Antibody replacements against a HicA family toxin

The target is a bacterial type II toxin-antitoxin system HicA family toxin: MAEGDTDLLELMRRTRRGWGQSDFDRLYRSFGFREITRPRAPHRVYVHPEFTELRATVGWHRALAKGYATTAVRLIDTLLSRQAEQEREEEKGDST

The starting antibody Fv, numbered sequentially along each chain, is: VH: EVQLVESGGGLVQPGGSLRLSCAASEFTFSRYYMSWVRQAPGKGLEWVSVIYRNGVTDYADSVKGRFTISRDSSKNTLYLQMNSLRAEDTAVYYCARVRNSGRFAYWGQGTLVTVSS VL: DIQMTQPPSPLFASVGDRVTITCRASQSIRIALAWYQQKPGKAPKLLIYKAKTLQSGVPSRFSGSGSETEFTLTISSLQPDDFATYYCQQTFNNTLTFGQGTKVEIK

Here is the predicted structure of the unmutated complex.
Amino acid sequence: MAEGDTDLLELMRRTRRGWGQSDFDRLYRSFGFREITRPRAPHRVYVHPEFTELRATVGWHRALAKGYATTAVRLIDTLLSRQAEQEREEEKGDST
Amino acid sequence: EVQLVESGGGLVQPGGSLRLSCAASEFTFSRYYMSWVRQAPGKGLEWVSVIYRNGVTDYADSVKGRFTISRDSSKNTLYLQMNSLRAEDTAVYYCARVRNSGRFAYWGQGTLVTVSS
Amino acid sequence: DIQMTQPPSPLFASVGDRVTITCRASQSIRIALAWYQQKPGKAPKLLIYKAKTLQSGVPSRFSGSGSETEFTLTISSLQPDDFATYYCQQTFNNTLTFGQGTKVEIK
């Protein structure tokens, strides 16, 4: 539903190091993911409310940022592909 | 043509409850996001709630915990259950069909909710 | 949340005027912006989405421009039917925030 922060997505695609939890929080929330982190969990968990298979965990260790960025790019690219497919279906139903 | 008709508005006291309905024609709810948007008298538009195609819901912070969006696909009807109503909830409530990019292309004509002592 | 700011209402204009209405976002929203027209007692009508894409059935005198934080709705030659209130809406994230509206009134 949301358009998302595609600029941040492209920055993460080009440079997958140096990102922290707050960067991933901004990214995931801008693409409509919800945080479902349990209390006292050492990591944050994000899930997309419509495409619930799109789920990611982000830890606090910056040394692992490359892995988290790779996952984020993959999940959001998958989300965008699904949304593009829906848009085509809606246009067939709505367009003249 | 796509039609959305809201009903169930009226006068209610603070702390009270009200259920709004939105009847749809010419489309199947499960293929679209559906939303409620409200407008206080003389004020601007405020998004209230959305129900996703898979039935997941989301809410504006101002109504979270008090309002519940739902649907009955067999009746092609959207609902907004409003509890613990406050004076600031006074508004015309619109239901709308939401496109994938978050835009509201189809709107009902609205139903007025007045919360007053 | 992303705040959307429109100029103070009302904006006075005459038939035939070129009218511009601006909308400012509190952060970059790229091109994720929609414009709506609303007349008294009626539901809003979608005019433009993705900053400059004209919705089907909307007259070509309406156009949109801008990106990032600054956006403009332009009516090239105001018609009697165009006296209304105009709202911008960010579609960048799921909070879907509206501007407070700009009312175009007869001069």
């Amino acid at each position: 539903m949301a358009e998302g922060d595609t600029d941040l997505l492209e920055l993460m695609r080009r440079t997958r190091r140096g990102w922290g939890q707050s960067d991933f929080d901004r990214l995931y929330r801008s693409f409509g993911f919800r945080e479902i982190t349990r209390p006292r969990a050492p990591h944050r968990v994000y899930v997309h409310p419509e495409f619930t298979e799109l789920r990611a965990t982000v830890g606090w260790h910056r040394a692992l940022a490359k892995g988290y960025a790779t996952t984020a790019v993959r999940l959001i690219d998958t989300l965008l592909s699904r949304q593009a497919e829906q848009e085509r279906e809606e246009e067939k139903g709505d367009s003249t | 043509e796509v039609q959305l008709v809201e009903s169930g508005g009226g006068l209610v006291q603070p702390g009270g409850s009200l259920r709004l309905s939105c009847a749809a024609s010419e489309f199947t709810f499960s293929r679209y996001y559906m939303s409620w948007v409200r407008q206080a008298p003389g004020k601007g538009l405020e998004w209230v709630s959305v129900i996703y195609r898979n039935g997941v819901t989301d809410y504006a912070d101002s109504v979270k915990g008090r309002f519940t969006i739902s649907r009955d696909s067999s009746k092609n009807t959207l609902y907004l259950q409003m509890n613990s109503l406050r004076a600031e909830d006074t508004a015309v409530y619109y239901c709308a069909r939401v496109r994938n990019s978050g835009r509201f292309a189809y709107w009902g004509q609205g139903t007025l909710v007045t919360v007053s002592s | 949340d992303i705040q959307m700011t429109q100029p103070p209402s009302p904006l006075f204009a005459s038939v035939g005027d070129r009218v511009t209405i601006t909308c400012r976002a509190s952060q970059s929203i790229r091109i994720a912006l929609a414009w709506y027209q609303q007349k008294p007692g009626k539901a809003p009508k979608l005019l433009i989405y993705k900053a400059k894409t004209l919705q089907s059935g909307v007259p070509s005198r309406f156009s949109g421009s801008g990106s990032e934080t600054e956006f403009t709705l332009t009516i090239s030659s105001l018609q009697p039917d165009d006296f209304a209130t105009y709202y911008c809406q960010q579609t960048f994230n799921n909070t879907l925030t509206f501007g407070q509206g700009t009312k175009v009134e007869i001069k």

Every structure and every change in binding described here is a computer model's prediction, not a measurement.

Q: With the starting design as the reference, what do heavy Y32G and heavy R99V do?

A: Predicted affinity falls. In the reference, both residues lie against target E90, and heavy R99 forms salt bridges with target E90 and D94. The variant has no reliable modelled placement, but removing a ring and a positive charge plausibly loosens the hold on this acidic helix.

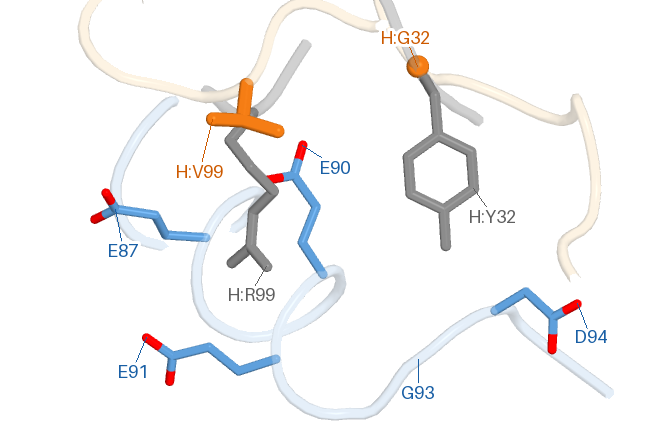
Heavy Y32G and R99V, old side chains gray and new ones orange, with target E90 and D94 in blue. Dashes in these pictures mark polar contacts in a single prediction; some don't hold up in repeat predictions, and the text doesn't count them.

Q: What about heavy Y33D with heavy R99L?

A: Predicted affinity falls sharply, and the variant's position is uncertain. Heavy Y33, in CDR-H1, had touched target M1 and E50 and hydrogen-bonded to E50 and Q86. Aspartate may repel target E50, while leucine cannot make the salt bridges of heavy R99.

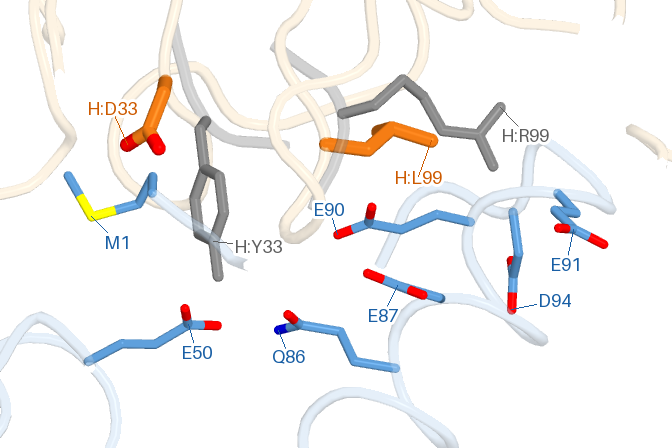
Heavy Y33D and R99L with target M1, E50, E90 and D94.

Q: And heavy Y33D with heavy R53Y?

A: There is a large fall in predicted affinity. Heavy R53, in CDR-H2, had paired with target E50 and rested against Q86. No dependable structure emerges, but adding an acid while removing a base probably suits that glutamate poorly.

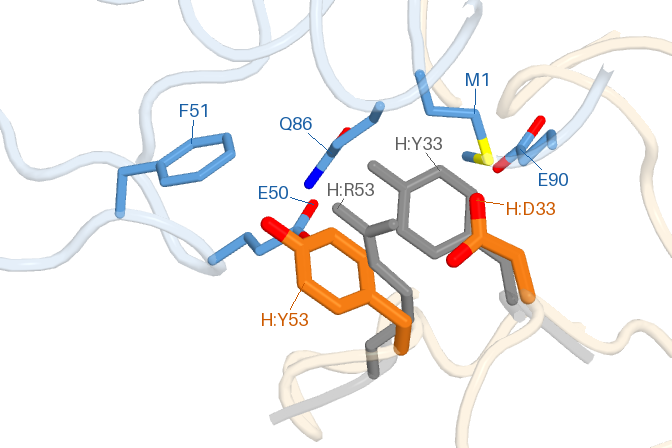
Heavy Y33D and R53Y laid onto the reference's pose, with target M1, E50 and Q86.

Q: How do heavy V50I and heavy N100D fare?

A: Predicted affinity falls steeply. Heavy V50 had touched target M1, and heavy N100, in CDR-H3, had hydrogen-bonded to target Q86 and the Q83 backbone. Crowding or repulsion from the acidic helix could be responsible, though the new contacts are too uncertain to tell.

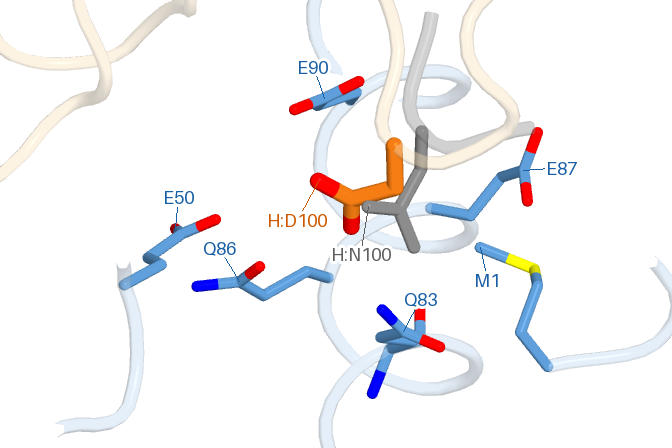
Heavy N100D with target Q83, Q86, E87 and E90.

Q: What follows from heavy Y33I and heavy G102L?

A: Predicted affinity holds about level, so the reference stays. Heavy I33 still touches target M1 but loses the hydrogen bonds to E50 and Q86. Heavy L102 keeps glycine's backbone bond to target M1 and adds packing against M1 and A2, which may offset the loss.

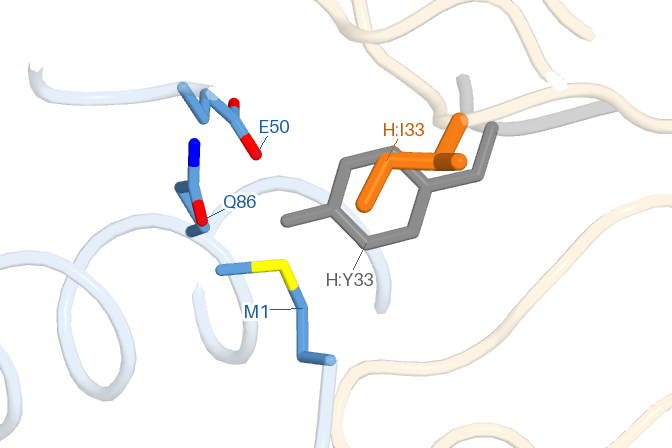
Heavy Y33I with target M1, E50 and Q86.

Q: What happens with heavy R53Y and light S56T?

A: Predicted affinity falls, and the variant cannot be placed reliably. Light S56 had no stable target contact, so the likelier cause is that heavy Y53 cannot form arginine's salt bridge to target E50.

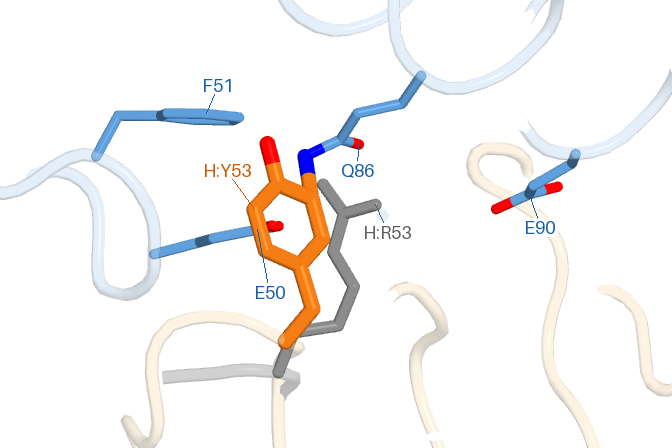
Heavy R53Y with target E50 and Q86.

Q: What do heavy Y32W and heavy A105T bring?

A: Predicted affinity rises, and this variant becomes the reference. Where tyrosine touched only target E90, heavy W32 in CDR-H1 spans E90, G93 and D94. Heavy T105 grazes target D94, whereas alanine had no lasting contact, and heavy R99 gains a salt bridge to target E91. The broader ring probably covers the helix better, although neither replacement is tested alone.

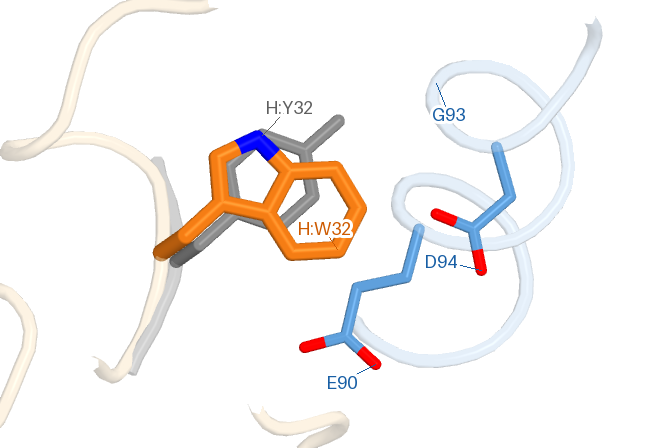
Heavy Y32W with target E90, G93 and D94.

Q: What if heavy W32Y is combined with heavy R99S?

A: Predicted affinity falls. Heavy Y32 touches target E90 and hydrogen-bonds to D94 but no longer covers G93. Heavy S99 only brushes target M1, giving up salt bridges to E87, E90, E91 and D94. A short neutral side chain seems a poor match for this cluster of acids.

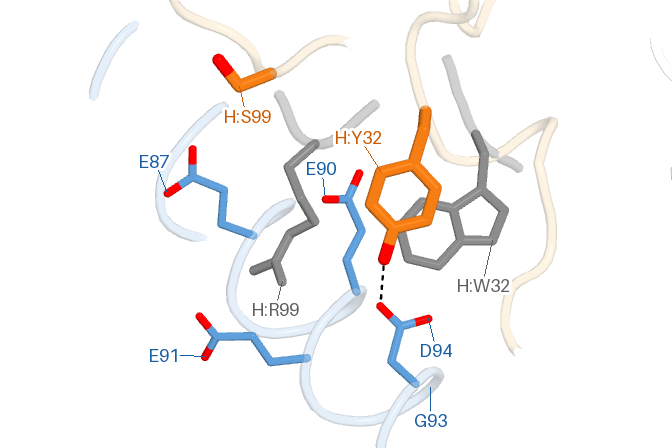
Heavy W32Y and R99S with target E87, E90, E91, G93 and D94.

Q: How about heavy Y33R with light N93S?

A: The result is a fall in predicted affinity. Heavy R33 forms a salt bridge with target E50 but loses tyrosine's packing against M1 and its bond to Q86. Light S93 loses faint contacts with target A2 and S30. The new charge pair apparently does not repay these losses.

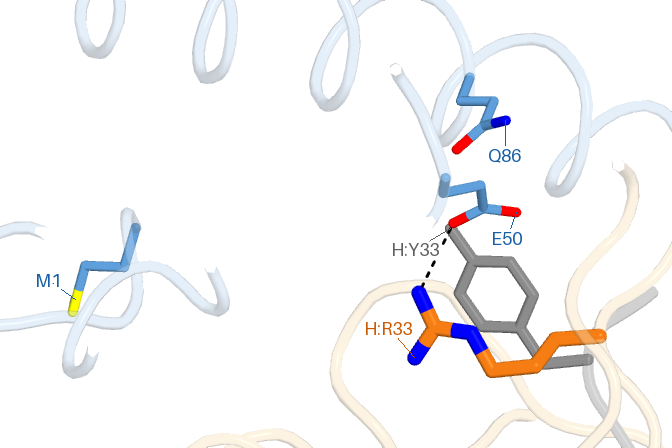
Heavy Y33R with target M1, E50 and Q86.

Q: What comes of heavy Y106L and light R30G?

A: Predicted affinity is essentially unchanged, and neither is kept. Heavy L106 loses a hydrogen bond to the target D94 backbone. Light G30, in CDR-L1, gives up a hydrogen bond to target T6 and a salt bridge to D7. New hydrogen bonds, from heavy N100 to target Q86 and heavy S101 to target M1, may compensate.

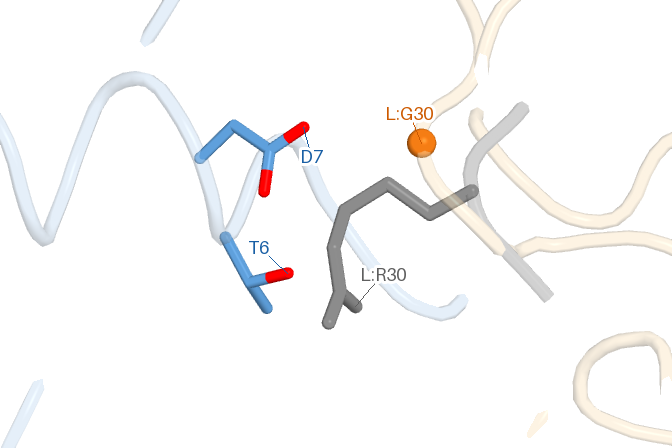
Light R30G with target T6 and D7.

Q: And light R30G with light K50R?

A: Predicted affinity rises sharply, making this the reference. Light G30 again hardly reaches target D7. In CDR-L2, light K50 had only grazed target E3, whereas R50 lies against it and forms salt bridges with both E3 and E87. Arginine's broad charged group can engage two acids at once, a likely explanation, though the replacement is not isolated.

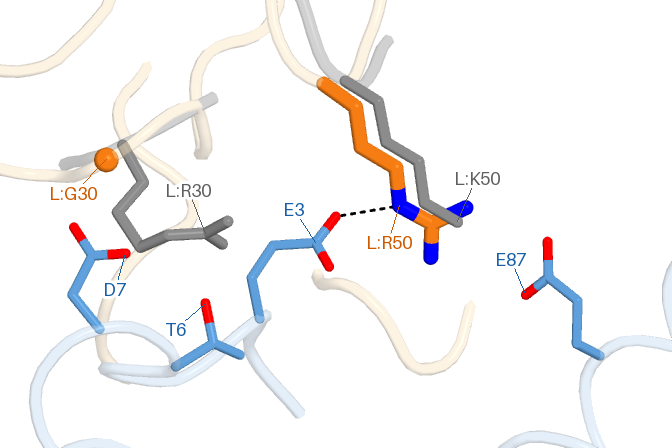
Light R30G and K50R with target E3, T6, D7 and E87.

Q: What is the effect of heavy Y33F and heavy G102V?

A: Predicted affinity falls a long way. Heavy F33 keeps target M1 but, lacking a hydroxyl, loses the bonds to E50 and Q86. Heavy V102 presses against target M1 and A2, which glycine only skimmed, and heavy W32 loses target G93 and D94. Heavy Y33I lost the same hydrogen bonds in a variant that held level, so their loss is an incomplete explanation. Branched valine may also disturb CDR-H3.

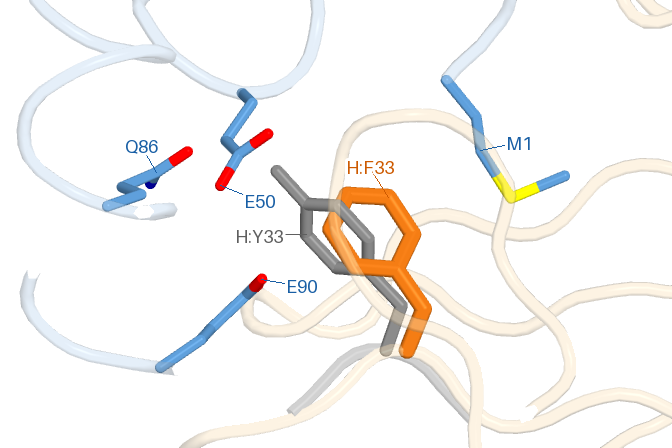
Heavy Y33F with target M1, E50 and Q86.

Q: Where do heavy V56I and light R50K lead?

A: Predicted affinity falls. Heavy I56 only skims target P49, where valine had packed. Light K50 touches target E3 but loses the salt bridges to E3 and E87. This supports a preference for arginine over lysine, although both replacements may contribute.

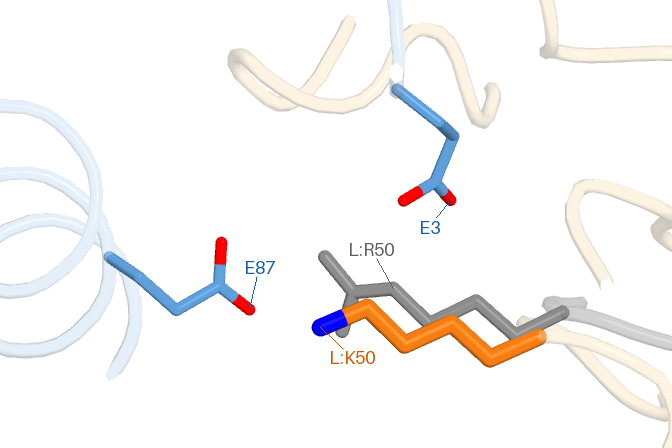
Light R50K with target E3 and E87.

Q: What about heavy R99H with heavy G102V?

A: This pair lowers predicted affinity. Heavy H99, shorter and mostly uncharged, offers a hydrogen bond to target D94 in place of salt bridges to E90, E91 and D94. Heavy V102 again adds packing against target M1 and A2. The lost charge is a plausible cause, but valine may share the responsibility.

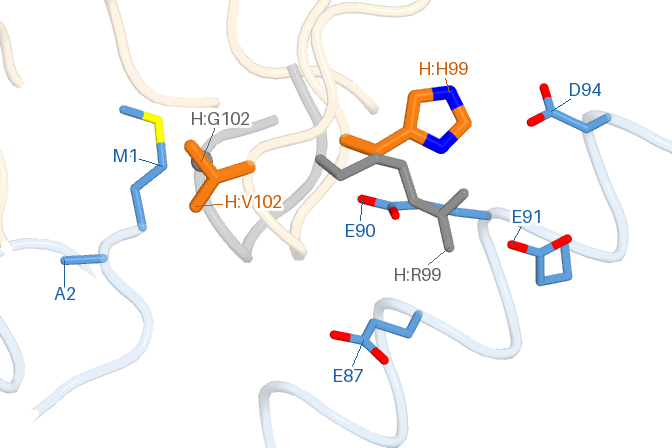
Heavy R99H and G102V with target M1, A2, E90, E91 and D94.

Q: How do heavy N100H and light G30R fare?

A: Predicted affinity rises, and both pass into the reference. Heavy H100 gives up hydrogen bonds to target Q83 and Q86, but its ring lies along Q83, Q86 and E90. Light R30 reaches where glycine could not, forming salt bridges with target D5 and D7 and a hydrogen bond to the G4 backbone. Either the packing or the charge pairing could help, and removing light R30 earlier carried no evident cost.

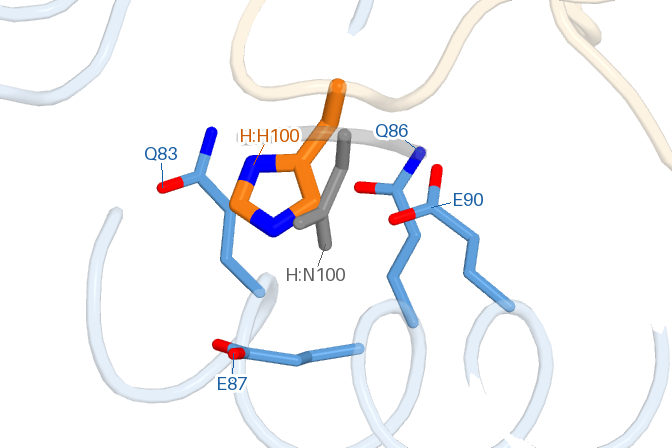
Heavy N100H with target Q83, Q86 and E90.

Q: What happens with heavy N54F and heavy G102D?

A: Predicted affinity falls steeply, with no trustworthy structure. Phenylalanine cannot reproduce the hydrogen bonds from heavy N54 to the backbone of target P49 and E50. Heavy G102 had sat near target M1 and A2, where aspartate would bring negative charge toward an acidic segment. Either could explain the result.

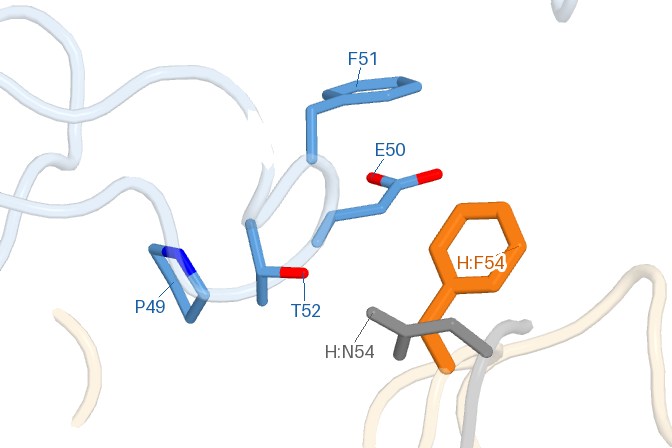
Heavy N54F with target P49 and E50.

Q: What do heavy W32S and light N94V do?

A: They cause a large fall in predicted affinity. Heavy S32 retains only a trace of contact with target E90, losing G93 and D94. In CDR-L3, light N94 had hydrogen-bonded to the backbone of target M1, G32 and F33, which valine's nonpolar side chain cannot do. Two separate patches probably weaken together.

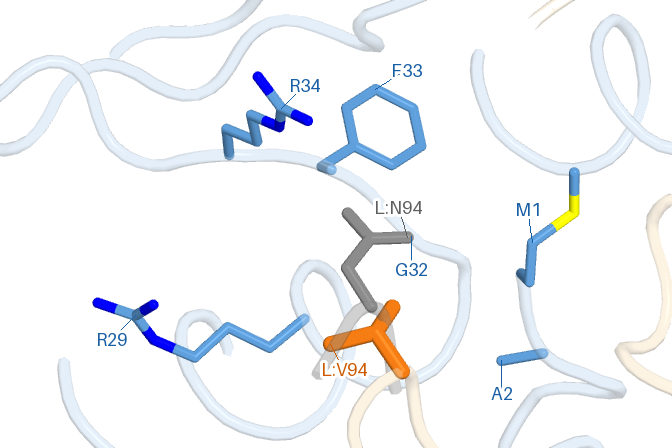
Light N94V with target M1, G32 and F33.

The best design carries heavy Y32W, N100H and A105T with light K50R, and its predicted affinity is far above that of the start: VH: EVQLVESGGGLVQPGGSLRLSCAASEFTFSRWYMSWVRQAPGKGLEWVSVIYRNGVTDYADSVKGRFTISRDSSKNTLYLQMNSLRAEDTAVYYCARVRHSGRFTYWGQGTLVTVSS VL: DIQMTQPPSPLFASVGDRVTITCRASQSIRIALAWYQQKPGKAPKLLIYRAKTLQSGVPSRFSGSGSETEFTLTISSLQPDDFATYYCQQTFNNTLTFGQGTKVEIK

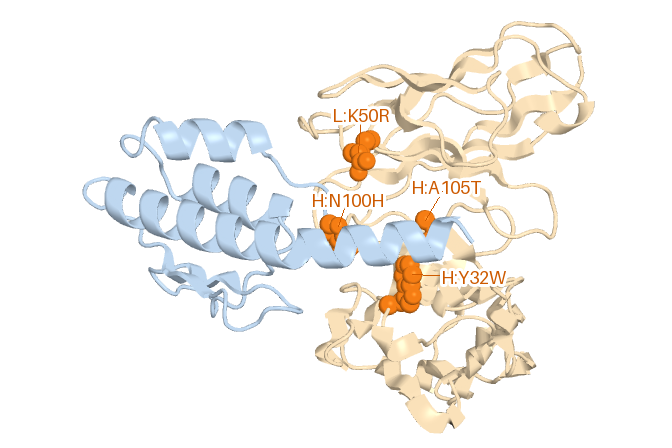
The final complex, target pale blue and binder pale orange, with side chains that differ from the start as orange spheres.

The predictions favor long, positively charged side chains facing this target's acids. Arginine serves at heavy 99 for target E90, E91 and D94, at heavy 53 for target E50, and at light 50 for target E3. Light R30 suits target D5 and D7 but appears more dispensable.

They also favor rings along the target's C-terminal helix, with tryptophan at heavy 32 and histidine at heavy 100. Tyrosine at heavy 33 combines packing against target M1 with hydrogen bonding, though isoleucine is tolerated alongside heavy L102. Asparagines at heavy 54 and light 94 suit the backbone of the target's loops.

The replacements to avoid, by these predictions, are aspartate at heavy 33, 100 or 102, valine at heavy 102, small residues at heavy 32, neutral ones at heavy 53 or 99, and nonpolar ones at heavy 54 or light 94. Because every variant changes two residues, each single-position preference remains an inference.